The target was a ferrous iron transporter FeoA-like domain-containing protein from Sphingobacteriaceae.

Target sequence (residues cited without a prefix): MTMRAISQNKSISHLKKGEVATITGYVSNEVPLKVYEMGLLPGVVFTVKQQLPFNGPICIGIEGNPNFVALRKTEADLILIESLS

Starting antibody Fv (heavy chain H:, light chain L:, each numbered sequentially): VH: QVQLQQSGPRLVRPSQTLSLTCAISGDSVSSSMVGWSWIRQSPSRGLEWLGRTDYKDGWKNDYAVSVKSRITVNPDTSRNQFTLQLNSVTPEDTALYYCARTSVPSPDSSGNPLTYWGQGTLVTVSS VL: QSALTQPASVSGSPGQSITISCTGTSSDIVLLDLVNWYQQHPDKAPKVLLYEVSQRPSGVSSRFSGSKSGNTASLTISGLQAEDQADYHCSSETLELTTVFGGGTKLTVL

Co-folded model of the target and the binder:
Amino acid sequence: MTMRAISQNKSISHLKKGEVATITGYVSNEVPLKVYEMGLLPGVVFTVKQQLPFNGPICIGIEGNPNFVALRKTEADLILIESLS
Amino acid sequence: QVQLQQSGPRLVRPSQTLSLTCAISGDSVSSSMVGWSWIRQSPSRGLEWLGRTDYKDGWKNDYAVSVKSRITVNPDTSRNQFTLQLNSVTPEDTALYYCARTSVPSPDSSGNPLTYWGQGTLVTVSS
Amino acid sequence: QSALTQPASVSGSPGQSITISCTGTSSDIVLLDLVNWYQQHPDKAPKVLLYEVSQRPSGVSSRFSGSKSGNTASLTISGLQAEDQADYHCSSETLELTTVFGGGTKLTVL
Repeated sequence: MTMRAISQNKSISHLKKGEVATITGYVSNEVPLKVYEMGLLPGVVFTVKQQLPFNGPICIGIEGNPNFVALRKTEADLILIESLS
Repeated sequence: QVQLQQSGPRLVRPSQTLSLTCAISGDSVSSSMVGWSWIRQSPSRGLEWLGRTDYKDGWKNDYAVSVKSRITVNPDTSRNQFTLQLNSVTPEDTALYYCARTSVPSPDSSGNPLTYWGQGTLVTVSS
Repeated sequence: QSALTQPASVSGSPGQSITISCTGTSSDIVLLDLVNWYQQHPDKAPKVLLYEVSQRPSGVSSRFSGSKSGNTASLTISGLQAEDQADYHCSSETLELTTVFGGGTKLTVL
């Protein structure tokens, strides 16, 4: 039991535009290979750049990477985070 | 079955306001998770998305930068329609105008394709 | 500026494969993971052919496929048929929540 049980279950999909976070892990070992290939590893810092409408993808910018990554909600749900801002 | 029926004048004078209406059947303009857009097409510019209105905890509009200062897209829930108003038109606004709706979201879809289109209205801006 | 660039025209013979490109000018505004493709026959409204780069709606032939590499999305039509002669448009979304279209490509089947 911890007073932060809610925050320990936060995923990328809980974040709003402008929020900064670090990846802490994954919901399960069944994370799609594309997540690893995009460099979405524990310790990585990123910023949410936009949430597209109509249950659309979450676009993030990874610190030190000039390219944006667009994550479907189902992908973002699998990636656990700790908010930095 | 969702259908979009357009109406409005086909000739507009320069400096006036272009107004078009898109009537909706088979859906509600206030349906959540869908967007209602206006697009135009001309030989010189091809397809050009102009703007969108959508309902989520209130009405939200997004407009193309090229027309943002002149455009308004208005939903009308009582008539189940949405309108385009484009102010201060010039001959460069002559085009075939379409209204369209995005697809309904699904678990394996994250795009916003325009799946339902009106029949098109050719609007000429000329003295 | 943030336009999507398409070739103005492409041609092919029946039975061949052709590819139409859609190139973004900057990856910091236009989201190429969300490219849609539309087919438009003369005097008709555009019809969704592909969405989200490669997803095919029900009723669209498997001869139409999509891919993306770098800042370019591609539509490939295999087994070209006369009825494929049409205009093809790509579109995508931007970080400013707007939609942009490419200039369109006229496909001629010879």

All structures and binding effects described here were computed predictions, and none was measured.

Once H:P107→L + L:L95→G was introduced, the Fv was predicted to grip the target far more loosely than the starting design, which remained the parent. In CDR-L3, L:L95 had rested against C59 and F68 and made a backbone hydrogen bond to Q50, whereas H:P107 in CDR-H3 had no persistent contact. Losing the leucine's hydrophobic packing was a plausible cause, but the mutant could not be placed reliably and neither substitution was tested alone.

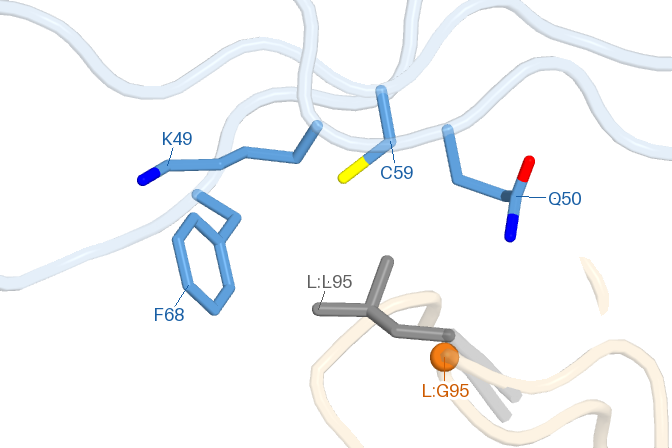
L:L95→G is overlaid on the parent's pose near Q50, C59 and F68, with the old side chain gray, the new residue orange and target residues blue. Each close-up shows one of several predicted models, with close polar atoms joined by dashes; a bond that most other predictions lack is treated as absent in the text.

H:V104→P was modelled as favorable for binding, and this mutant became the parent. The CDR-H3 valine had made no lasting contact, and the proline only grazed F54, while H:S110 lost its packing against P57. These contacts did not explain the gain; proline may have restrained the loop in a suitable shape.

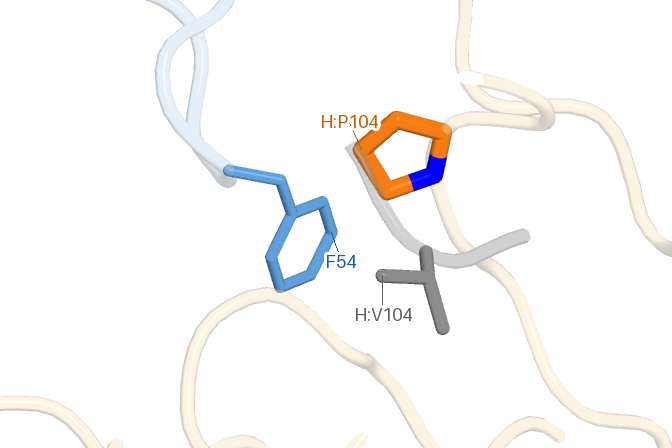
H:V104→P is shown beside F54, with the earlier binder overlaid on the mutant's pose.

Predicted affinity after H:S110→E + H:N112→S improved, and both CDR-H3 substitutions were carried forward. H:S110 had only skimmed G56, P57 and R72, whereas the glutamate lay against R72 and formed a salt bridge with it. Packing against F54 dwindled to a light touch at H:112, and L:L31 gained contact with F68. The new charge pair offered a likely explanation, although its contribution was not isolated.

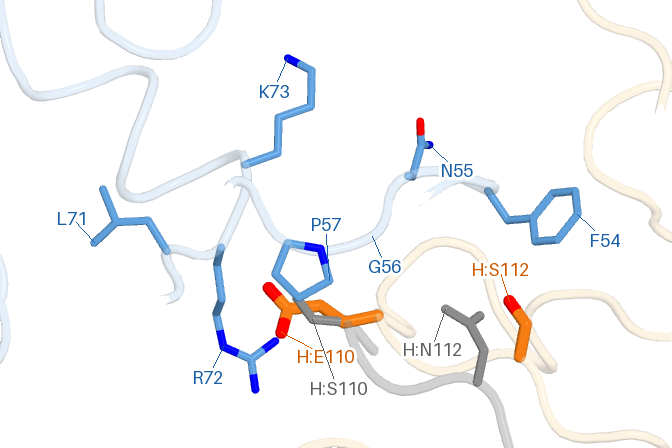
H:S110→E + H:N112→S is shown with F54, P57, R72 and neighboring target residues.

The modelled grip of the H:D54→E + L:S27→T mutant neither tightened nor loosened appreciably, and the parent was kept. Either acid at H:54 in CDR-H2 lay against the target's F54, and either hydroxyl residue at L:27 in CDR-L1 merely brushed F68. Similar chemistry and similar contacts were consistent with the neutral result.

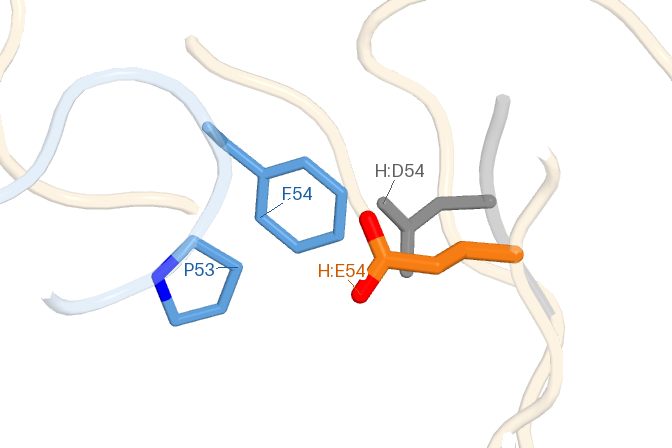
H:D54→E is shown next to P53 and F54.

H:S109→Y + L:E52→Q was flagged in the predictions as probably far looser than the parent and was dropped. H:S109 in CDR-H3 had lightly touched N55, while the tyrosine found no stable partner. L:52 in CDR-L2 stayed at the fringe of R72. These small changes left the large loss unexplained, though removing a negative charge near the arginine may have contributed.

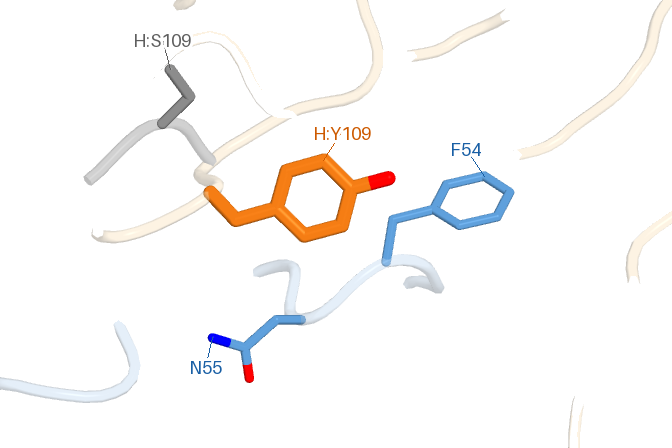
H:S109→Y is shown with F54 and N55.

Grafting H:T102→W onto the parent greatly loosened its predicted grip, and the substitution was discarded. The CDR-H3 threonine had sat against F54; the tryptophan met P53 instead, and the binding pose shifted. New contacts appeared, including H:K56 with F54, but packing was lost between H:M33 and N55, H:R52 and F54, and H:E110 and R72. The indole was probably too large for the space beside F54.

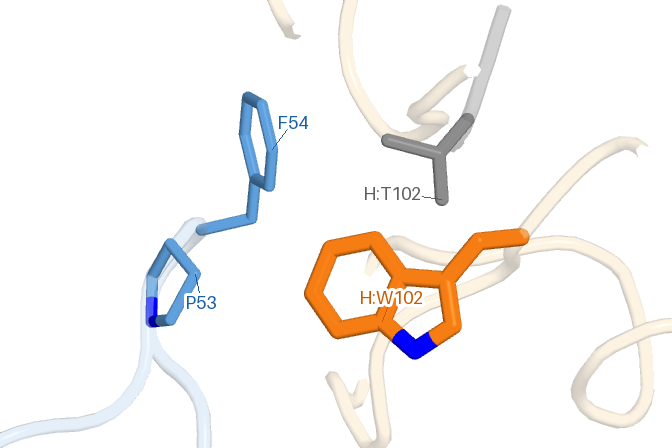
H:T102→W is shown with P53 and F54.

With L:I29→R + L:L31→Y in CDR-L1, the Fv was expected to hold the target far more loosely than the parent, which was retained. L:L31 had nestled among L52, P57, C59 and F68. The tyrosine kept L52 and C59 and reached A70, but gave up P57 and F68. L:29 remained marginal to F68. A rigid ring may have fitted this hydrophobic patch poorly, or the arginine may have disturbed the loop.

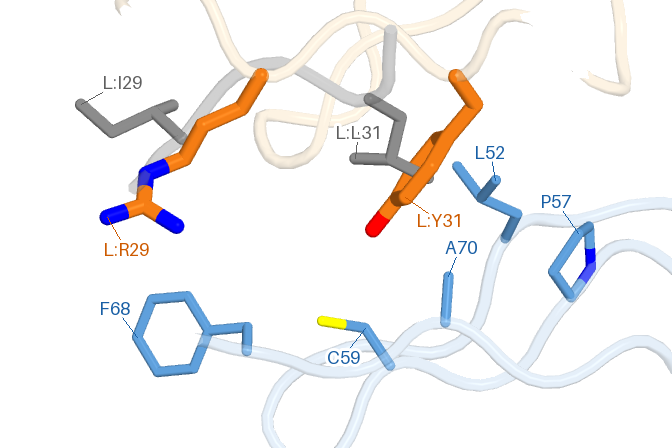
L:I29→R + L:L31→Y is shown with L52, P57, C59, F68 and A70.

H:M33→S + H:D54→Y had essentially no computed effect on binding and was not adopted. Shortening H:M33 in CDR-H1 reduced its packing against F54 and N55 to glancing contact, while the tyrosine at H:54 covered P53 as well as F54. H:P104 also reached N55, and H:S112 hydrogen-bonded to the F54 backbone. Gains and losses may have cancelled.

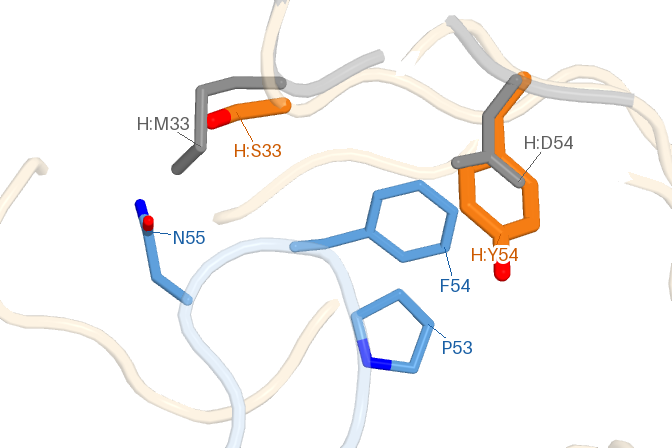
H:M33→S + H:D54→Y is shown with P53, F54 and N55.

Predicted affinity after L:I29→M was reduced, so the parent stood. Both residues only brushed F68, and the contacts therefore gave no explanation. The branched isoleucine may have supported the shape of CDR-L1 better than the flexible methionine did.

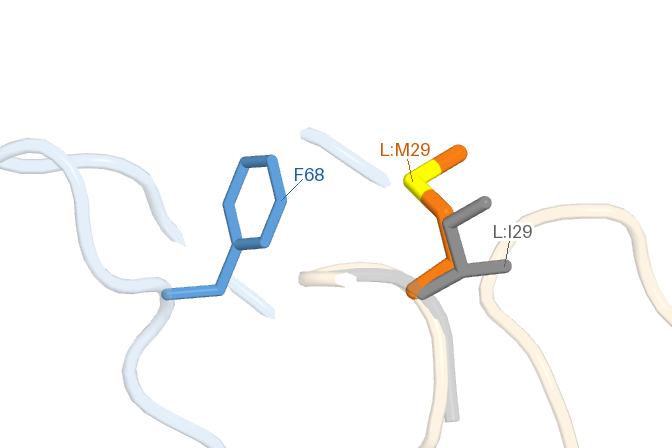
L:I29→M is shown near F68.

The modelled grip of the H:D54→Y + L:V30→N mutant tightened, and it became the parent. The tyrosine again added P53 to the aspartate's contact with F54, this time with H:M33 intact, while L:30 in CDR-L1 lost its faint contact with F68. Nearby, L:L31 traded L52 and C59 for V69 and A70, and L:L32 engaged L52 as L:E93 left it. An aromatic ring plausibly suited the nonpolar P53 and F54, but the light-chain rearrangement could also have contributed.

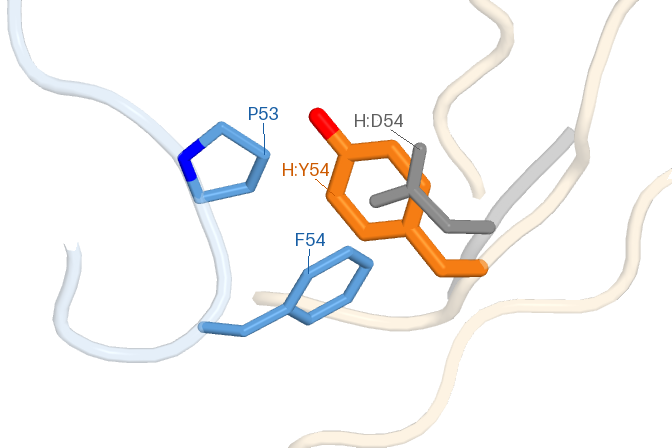
H:D54→Y is shown with P53 and F54.

H:G35→W was flagged as probably much weaker than the parent in predicted binding and was rejected. The CDR-H1 glycine had lain just within reach of F54. The tryptophan pressed against P53 and the pose moved, separating H:R52 and H:T102 from F54 and H:M33 from N55, although H:K56 and H:P107 picked up contacts with that loop. As at H:102, added bulk appeared to crowd the space around F54.

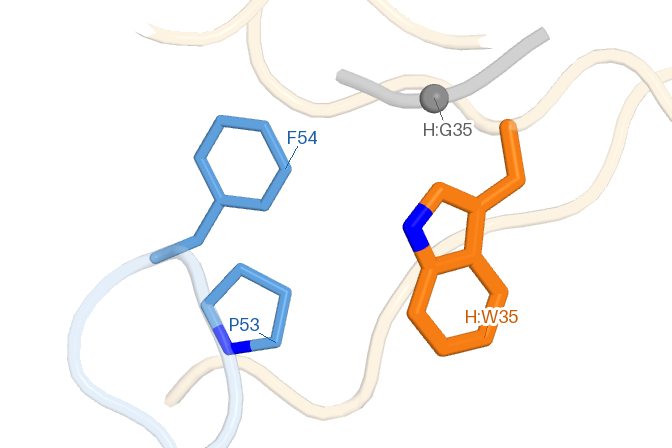
H:G35→W is shown beside P53 and F54.

Grafting H:E110→Y onto the parent left its computed grip about the same, and the glutamate was retained. Both side chains lay against P57 and R72, with the tyrosine offering R72 a hydrogen bond in place of the salt bridge. L:E52 also lost its salt bridge to R72, and L:L32 its contact with P57. This suggested that reach and a polar interaction with R72 could suffice at H:110, even without a charge.

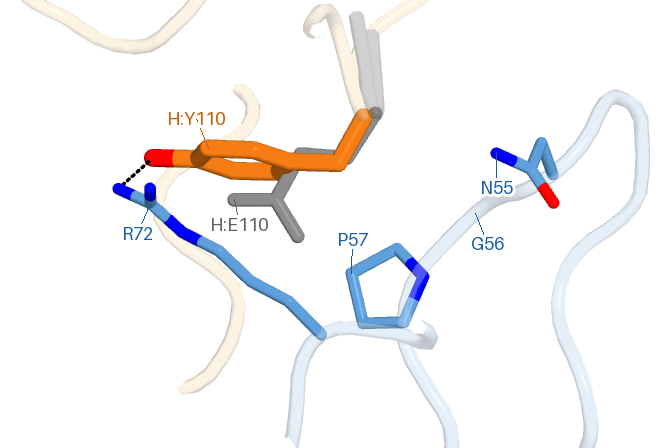
H:E110→Y is shown with N55, G56, P57 and R72.

Once L:L31→I + L:L95→N was made, the predicted hold on the target was far looser, and neither substitution was kept. Isoleucine preserved the contacts of L:31 with F68, V69 and A70. Asparagine at L:95 kept the backbone hydrogen bond to Q50 but lost C59 and F68. Elsewhere, H:E110 gained a hydrogen bond to the K73 backbone, and H:S112 lost its packing against F54. The missing hydrophobic contact at L:95 seemed the likeliest cause, though a cost from isoleucine could not be excluded.

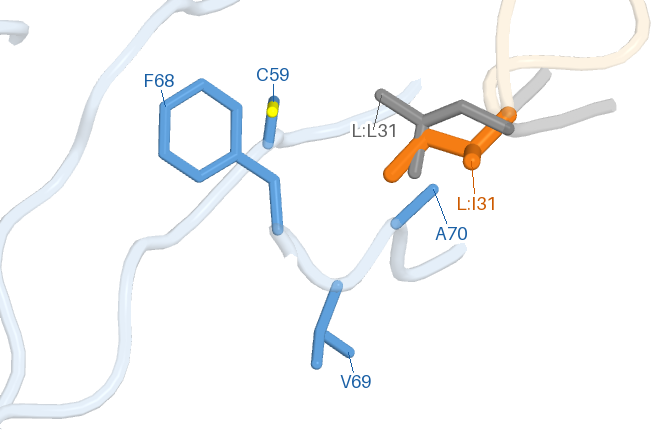
L:L31→I is shown with C59, F68, V69 and A70.

L:L31→F + L:L97→V was modelled as strongly unfavorable, leaving the parent in place. Phenylalanine at L:31 retained A70 but lost F68 and V69, and L:L95 also came away from F68. In CDR-L3, the shorter valine at L:97 kept Q50 but exchanged L52 for P53. Since both substitutions preserved hydrophobicity, side-chain shape probably mattered on this surface.

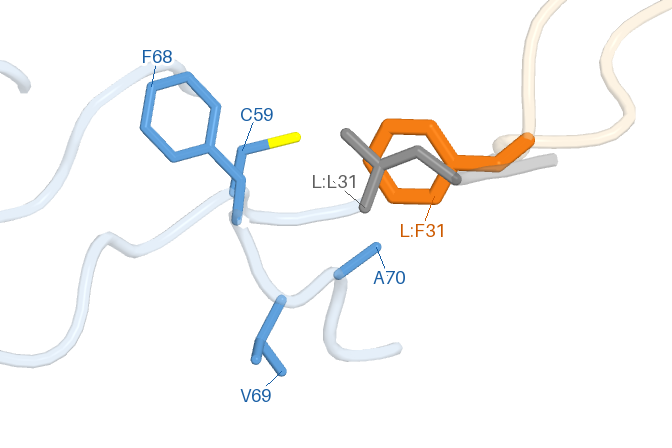
L:L31→F is shown with C59, F68, V69 and A70.

Computed affinity after H:S112→G + L:L32→M was reduced, and the mutant was set aside. H:S112 had lain against F54, and L:L32 in CDR-L1 against L52 and P57, but neither replacement held a steady contact. H:E110 also lost its packing against R72, while L:E93 regained L52. Either substitution could have accounted for the decline, and glycine may additionally have made CDR-H3 more flexible.

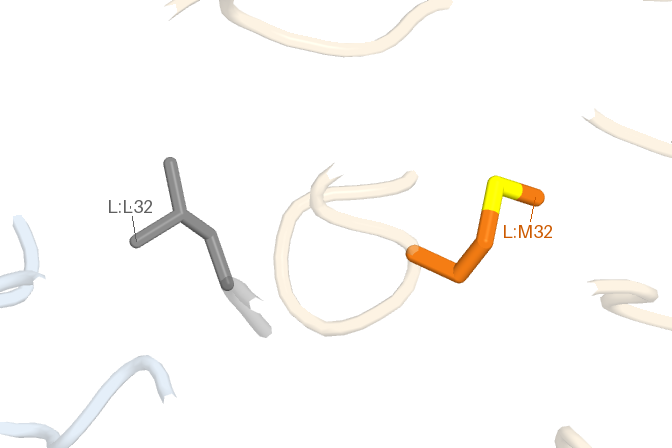
L:L32→M is shown with the earlier binder overlaid on the mutant's pose and no target residue near enough to draw.

The best design overall carried H:D54→Y + H:V104→P + H:S110→E + H:N112→S + L:V30→N. It ranked far above the starting design in predicted binding, and its interface was modelled with confidence.

Final sequence: VH: QVQLQQSGPRLVRPSQTLSLTCAISGDSVSSSMVGWSWIRQSPSRGLEWLGRTYYKDGWKNDYAVSVKSRITVNPDTSRNQFTLQLNSVTPEDTALYYCARTSPPSPDSEGSPLTYWGQGTLVTVSS VL: QSALTQPASVSGSPGQSITISCTGTSSDINLLDLVNWYQQHPDKAPKVLLYEVSQRPSGVSSRFSGSKSGNTASLTISGLQAEDQADYHCSSETLELTTVFGGGTKLTVL

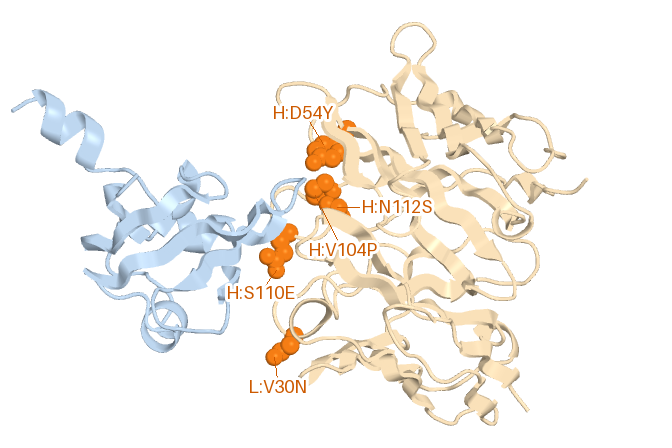
The whole final complex is shown with the target pale blue, the binder pale orange and the side chains that differ from the start as orange spheres.

The predictions favored a binder that enclosed the target's F54 loop without crowding it. H:M33, H:R52, H:T102, H:P104 and H:S112 surrounded F54, and an aromatic residue at H:54 extended the contact to P53. Small residues were preferred at H:35 and H:102, where tryptophan displaced the pose. Opposite R72, the favored arrangement paired an acidic L:E52 with a long side chain capable of polar bonding at H:110, where glutamate and tyrosine fared about equally.

On the hydrophobic surface formed by L52, P57, C59 and F68 to A70, the favored design used leucines at L:31, L:32, L:34, L:95 and L:97, with L:95 also making a backbone hydrogen bond to Q50. Every mutant that replaced one of these leucines lost predicted affinity, although each carried a second substitution and L:34 was never varied. Isoleucine was also preferred at L:29, despite its minimal contact. Across this part of the light chain, the predictions favored keeping the branched aliphatic residues and avoiding shorter, polar, aromatic or more flexible replacements.